The binder covers a largely hydrophobic surface on a type I restriction endonuclease from Sporomusa ovata, or on what may be one domain of it. This surface is made of several helices and the strands beside them, one of which offers an open edge for backbone hydrogen bonds. All structures and binding outcomes here are computer predictions, not measurements.

The target's sequence is: MPNFISEEDIEQAAIKKLVQENDYDFLNCMTAEPETLPDGSGRDNKKQVILPTVLFNSLCDINPNLPVEVIRKVADELMKTPASAVIMQENYRNYNKLRNGILVEYEKNGRKTPDRLKVIDFERPTQNRFTVVSQLWIKGEVHWRRPDLIIYINGLPGARIKIVQIKYGKFPINCYNN

The starting design, a 76-residue minibinder, is: MDFSKAIILLFDGNNNPDISDDDLDEIAKVFKKLFSDGSPVEEPEVTINKNSITLVIFKKPDGGDSTIKIYVDFLL

A model of the two together, with the target as the first chain:
């Protein structure tokens, strides 16, 4: 029985399961230098956390009755949202947009028609496009970050995953030193 | 429950905390399977918090370096 399972082994097994058993798309965005673009994500700069092409295509998929130009306008506006941790502090307003949709208006038969653009389908989770992204460099306010994996929902960052191995000769879990 | 539904429920509950204990138990099982399925490890310990999940996976019980921690942080 092998005694050594690396962080990379755990990461690769998780990716394989997400892709093969859960129909996730996969992007490997590893670059040697943090600032290198393109990195496969389609982002224009490393301060962006949204995947622009995935977002637009996902919104088209879950809003088939809306005009494409309306969807593009909303996707462009979402791309302007700052990626800072401050967005999480304003969660109620952003959550309402994600949960209940974004108010839009477009011309149909010469009349202004109000509607709501769905961003995430909470009732039918499989209608969303899930993407697991590995090794994505993100420029924060002060320093670079590279999560091991990021799970995206419709091109929006849903969860980040960090895998940490405890080295030989250390017993941080064995001691009650918290 | 599949992983996609688990993520949607955690995101929804993170901002509207009506997630039931039964749903949390099922979500924990989903994450255990994601990171430990097919592994020769003991049953991983899973802690679910409001904005995060932590898994501790033990590969060897002899006190050597076989401990892996997995942190899942929700971003929206």
């Amino acid at each position: 029985m092998p005694n050594f399972i690396s962080e990379e082994d755990i990461e690769q097994a998780a990716i394989k399961k997400l892709v093969q058993e859960n129909d996730y798309d996969f992007l490997n965005c590893m670059t040697a230098e943090p600032e290198t673009l393109p990195d496969g994500s389609g982002r224009d700069n490393k301060k962006q956390v949204i995947l622009p092409t995935v977002l637009f295509n996902s919104l088209c998929d879950i809003n088939p009755n809306l005009p494409v130009e309306v969807i593009r306008k909303v996707a462009d506006e979402l791309m302007k949202t700052p990626a800072s941790a401050v967005i999480m502090q304003e969660n109620y307003r952003n959550y309402n947009k994600l949960r209940n949709g974004i108010l839009v208006e477009y011309e149909k038969n010469g009349r202004k028609t109000p509607d709501r653009l769905k961003v995430i389908d909470f009732e039918r989770p499989t209608q969303n496009r899930f993407t697991v992204v590995s090794q994505l460099w993100i420029k924060g306010e002060v320093h670079w970050r590279r999560p091991d994996l990021i799970i995206y929902i419709n091109g929006l960052p849903g969860a980040r995953i960090k895998i940490v191995q405890i080295k030989y000769g250390k017993f941080p879990i064995n001691c009650y030193n918290n | 429950m599949d992983f996609s539904k688990a993520i949607i429920l955690l995101f929804d509950g993170n901002n509207n905390p009506d997630i039931s204990d039964d749903d949390l138990d099922e979500i924990a099982k989903v994450f255990k399977k994601l990171f430990s399925d097919g592994s020769p490890v003991e049953e991983p310990e899973v802690t679910i918090n409001k904005n995060s999940i932590t898994l501790v996976i033990f590969k060897k019980p002899d006190g050597g370096d076989s401990t892996i921690k997995i942190y899942v942080d929700f971003l929206l």

The binder's third strand pairs with the target's strand around Arg160 to Ile166. Its first helix lies against target Tyr95, Phe122, Phe130 and Ile153, and its second against target Ala14, Lys17 and Leu18. Every substitution is in the binder, and each variant is made from and compared with the current lead, initially the starting design.

Predicted binding after Phe74→Leu is better than that of the current lead. At the end of the third strand, phenylalanine packs against target Ala159, whereas leucine only grazes Gly158 and Ala159. Binder Lys59 also gains a hydrogen bond to the backbone of target Ile5. A smaller side chain may sit more easily here, though the contacts do not clearly explain the gain. Leu74 is carried forward.

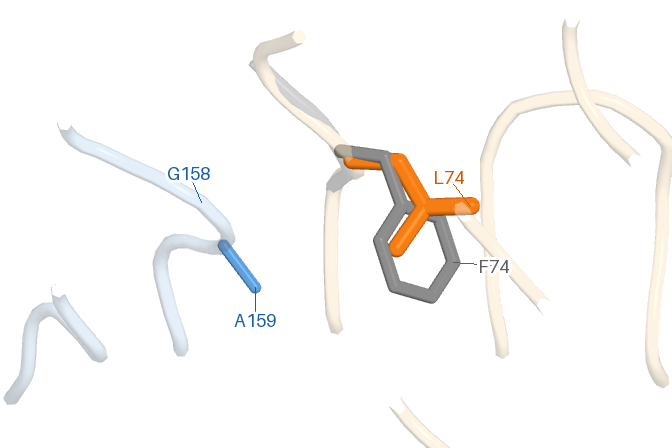
Phe74→Leu beside target Gly158 and Ala159, with the old side chain in gray, the new one in orange and target residues in blue. The close-ups each come from a single predicted structure, whose polar contacts are dashed; the discussion ignores those that don't recur across predictions.

The variant with Phe3→Tyr and Asp73→Asn is predicted to bind more weakly than the current lead, and is set aside. In the first helix, Tyr3 keeps the contact with target Leu18 and adds Lys17, but packs on Asn22 instead of making a backbone hydrogen bond to it. Asn73 preserves strand pairing with target Arg160 but, being uncharged, loses the salt bridge. Either change could be responsible.

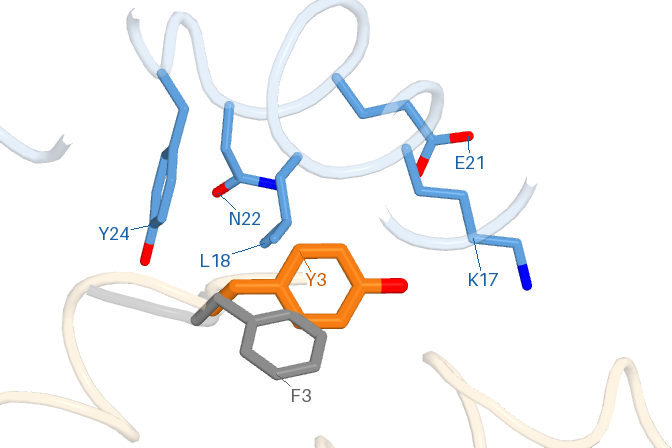
Phe3→Tyr with target Lys17, Leu18, Glu21, Asn22 and Tyr24.

The Thr67→Tyr variant seems, in the model, to bind about as strongly as the current lead. Both residues pair with the backbone of target Ile166. Threonine also touches target Tyr176 and hydrogen-bonds to its backbone, while tyrosine lies against Ile166 and Tyr168. The trade appears even, and Thr67 stays.

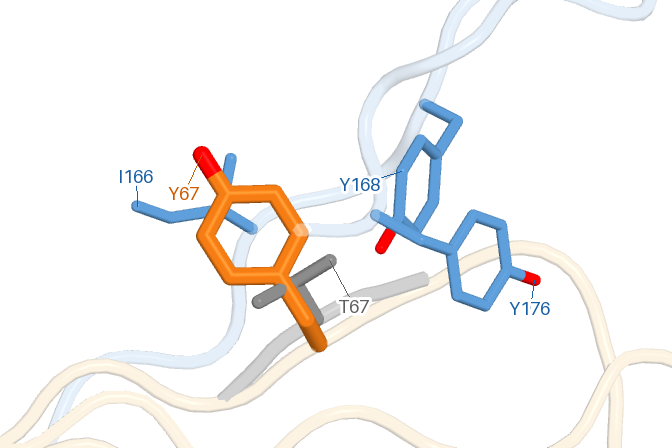
Thr67→Tyr with target Ile166, Tyr168 and Tyr176.

Together, Leu75→Met and Leu76→Phe are predicted to be unfavorable for binding. In the binder's tail, Met75 reproduces leucine's contacts with target Pro157 through Arg160. Phe76, however, keeps only Pro157, giving up Leu98, Leu156 and Gly158. The rigid ring may fit this hydrophobic patch poorly, although neither substitution is tested alone. Both leucines remain.

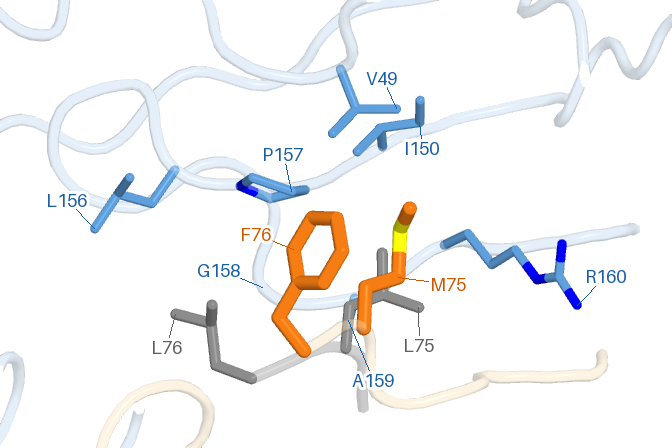
Leu75→Met and Leu76→Phe near target Leu156 through Arg160.

As a variant of the current lead, Phe11→Asn is predicted to be a stronger binder. In the lead's first helix, Phe11 rests on target Ile153 and Gly158. Asparagine replaces that packing with a hydrogen bond to the Gly158 backbone, and binder Ser4 gains one to target Tyr24, though Lys59 loses touch with target Ile5. Glycine leaves its backbone accessible, which may make a small amide a better partner than a ring. Asn11 joins the lead.

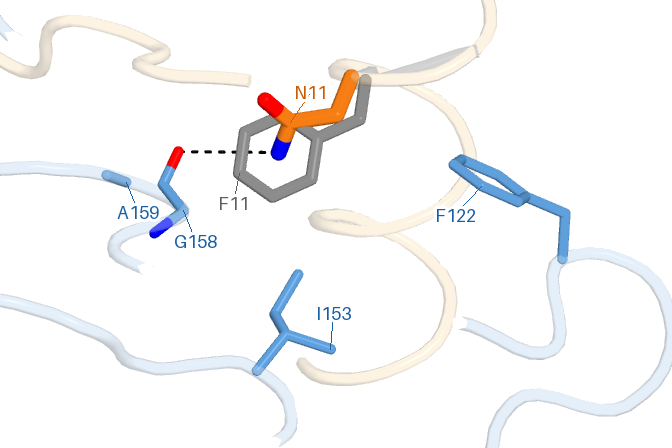
Phe11→Asn with target Phe122, Ile153, Gly158 and Ala159.

With Lys69→Pro, predicted binding suffers badly. Proline, in the middle of the third strand, retains a backbone hydrogen bond to target Val164 and packing on Ile166, and even adds packing on Val164, but binder Ser4 loses its bond to target Tyr24. The local contacts hardly explain so large a drop. Proline lacks a backbone NH and restricts the chain's geometry, so it probably strains the pairing. Lys69 is kept.

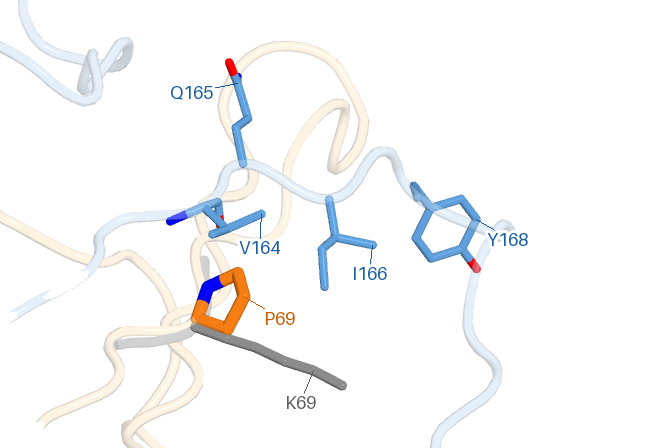
Lys69→Pro with target Val164, Gln165, Ile166 and Tyr168.

Computed binding after Ile8→Tyr is far worse than that of the current lead. Isoleucine reaches from the first helix into a cluster of target Phe122, Pro125, Phe130 and Ile153. Tyrosine gains Ile120 but loses Phe130 and Ile153, and binder residues 3, 5 and 12 each lose a contact too. The ring probably cannot fit the same recess and disturbs the helix. Ile8 stays.

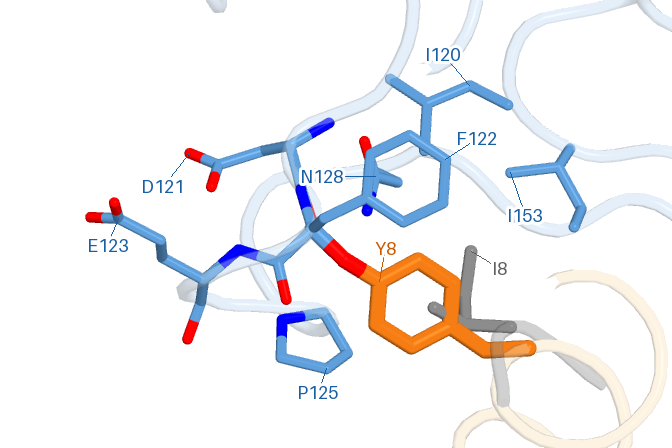
Ile8→Tyr among target Ile120, Phe122, Pro125 and Ile153.

The variant with Leu34→Arg and Phe35→Ile is expected to bind much more weakly than the current lead, and is dropped. In the second helix, Leu34 covers target Ala14, Lys17 and Leu18, while Phe35 meets Ala14 and Ile161. The variant cannot be placed reliably on the target, so its contacts are unknown. A charge on this nonpolar patch, beside a lysine, could be costly, as could losing the ring.

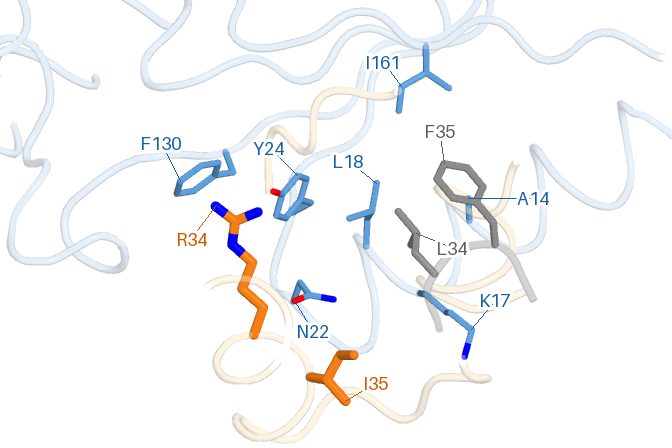
Leu34→Arg and Phe35→Ile, overlaid on the earlier design's pose, near target Ala14, Lys17, Leu18 and Ile161.

It seems from the prediction that the Ile70→Trp variant binds far less strongly than the current lead. Isoleucine packs against target Ile163 within the paired strands, whereas tryptophan yields no trustworthy binding arrangement. Its double ring is probably too bulky for that space, and Ile70 is retained.

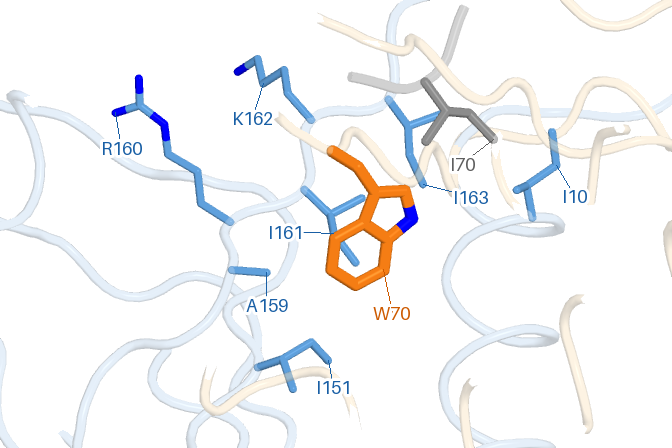
Ile70→Trp, overlaid on the earlier design's pose, near target Ile10, Ile161 and Ile163.

The combination of Phe3→His and Ile8→Val is predicted to be strongly unfavorable for binding. His3 still touches target Leu18 and hydrogen-bonds to Tyr24, but loses Ile151, and binder Ser4 loses its own bond to Tyr24. Val8, one carbon shorter than isoleucine, no longer reaches target Ile153. Binder Ile7 picks up some packing, yet the helix probably fills its hydrophobic site less well. The blame cannot be divided, and neither substitution is kept.

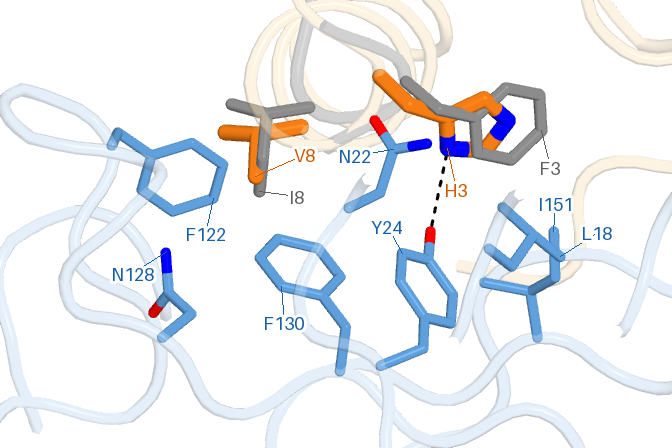
Phe3→His and Ile8→Val with target Leu18, Tyr24, Phe122, Phe130 and Ile151.

As a variant of the current lead, Gly38→Ala is an about equally effective binder in the model. This loop glycine has no consistent target contact, and alanine's methyl group reaches target Ile10. Small packing gains and losses elsewhere may cancel out. Gly38 remains.

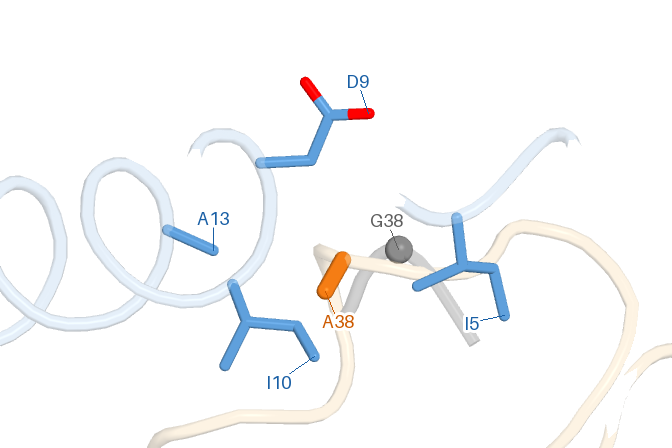
Gly38→Ala with target Ile5, Asp9, Ile10 and Ala13.

With Asp37→Met and Tyr71→Glu, predicted binding improves. In the loop after the second helix, Asp37 forms a salt bridge with target Lys17. Methionine instead lies across target Ile5, Asp9, Ile10 and Ala13, while Lys17 gains a hydrogen bond to the backbone of binder Leu34. Glu71 keeps strand pairing with target Lys162 but loses tyrosine's packing on Val164. Covering more nonpolar surface is a plausible source of the gain, but the two effects are not separated. Both substitutions enter the lead.

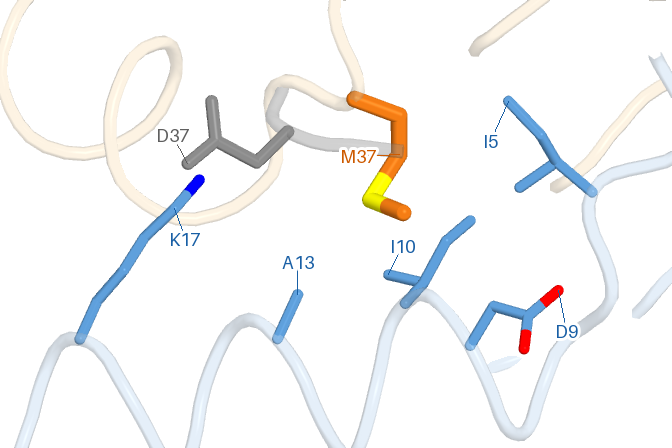
Asp37→Met with target Ile5, Asp9, Ile10, Ala13 and Lys17.

Modelled binding after Asp73→Glu is on par with that of the current lead. The longer acid preserves the backbone hydrogen bond, packing and salt bridge with target Arg160, whose flexible side chain can presumably meet either length. Asp73 stays.

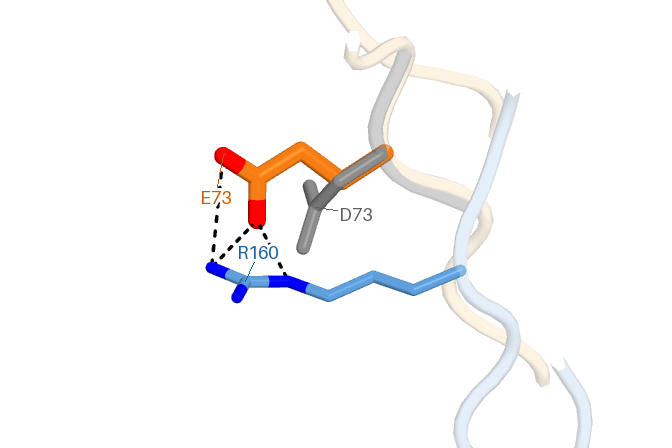
Asp73→Glu with target Arg160.

The Gly64→Ile variant is expected to bind about as well as the current lead. Neither residue at this loop position makes lasting contact with the target, so the added hydrophobic group seems to have nothing to cover. It is not adopted.

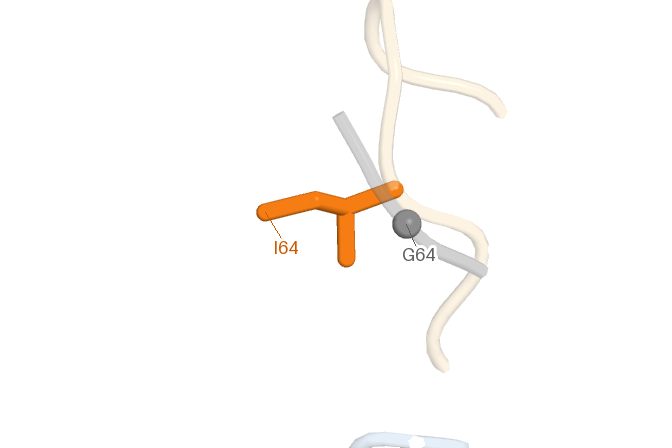
Gly64→Ile, with no target residue close enough to be drawn.

The Ser66→Lys variant appears in the prediction to bind about as strongly as the current lead. At the start of the third strand, serine touches target Lys167, while lysine touches Gln165 instead and forms no salt bridge. One peripheral contact seems as good as the other, and Ser66 is kept.

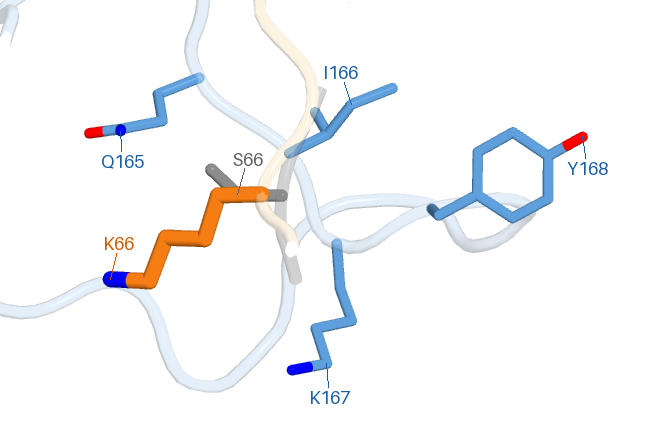
Ser66→Lys with target Gln165, Ile166, Lys167 and Tyr168.

The best design overall carries Phe11→Asn, Asp37→Met, Tyr71→Glu and Phe74→Leu. It has a confidently modelled interface and is predicted to bind far better than the starting design.

Its sequence is: MDFSKAIILLNDGNNNPDISDDDLDEIAKVFKKLFSMGSPVEEPEVTINKNSITLVIFKKPDGGDSTIKIEVDLLL

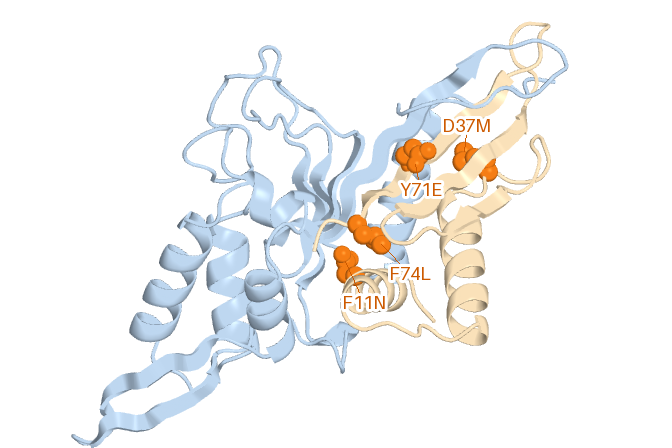
The whole final complex, with the target in pale blue, the binder in pale orange and side chains that differ from the start as orange spheres.

For this target, the predictions favor an unbroken binder strand paired with target Gly158 to Tyr168, supported by well-fitted hydrophobic side chains. These include binder Ile70 against target Ile163, Ile8 in the cluster around target Phe130 and Ile153, and, on evidence from paired substitutions, Phe3, Leu34, Phe35 and the tail leucines. They also favor a small amide at binder position 11 facing the target's Gly158 backbone, leucine over phenylalanine at 74, and Met37 over the target's Ile5 and Ile10 in combination with Glu71. Either acid at 73 can pair with target Arg160, and binder Asp12 keeps its untested links to target Tyr95 and Arg99.

Binder positions 38, 64, 66 and 67 tolerate the substitutions tried, without predicted gain. The predictions argue most directly against proline in the pairing strand and large rings at 8 or 70, and, less directly, against shrinking the hydrophobic anchors or making them polar or charged.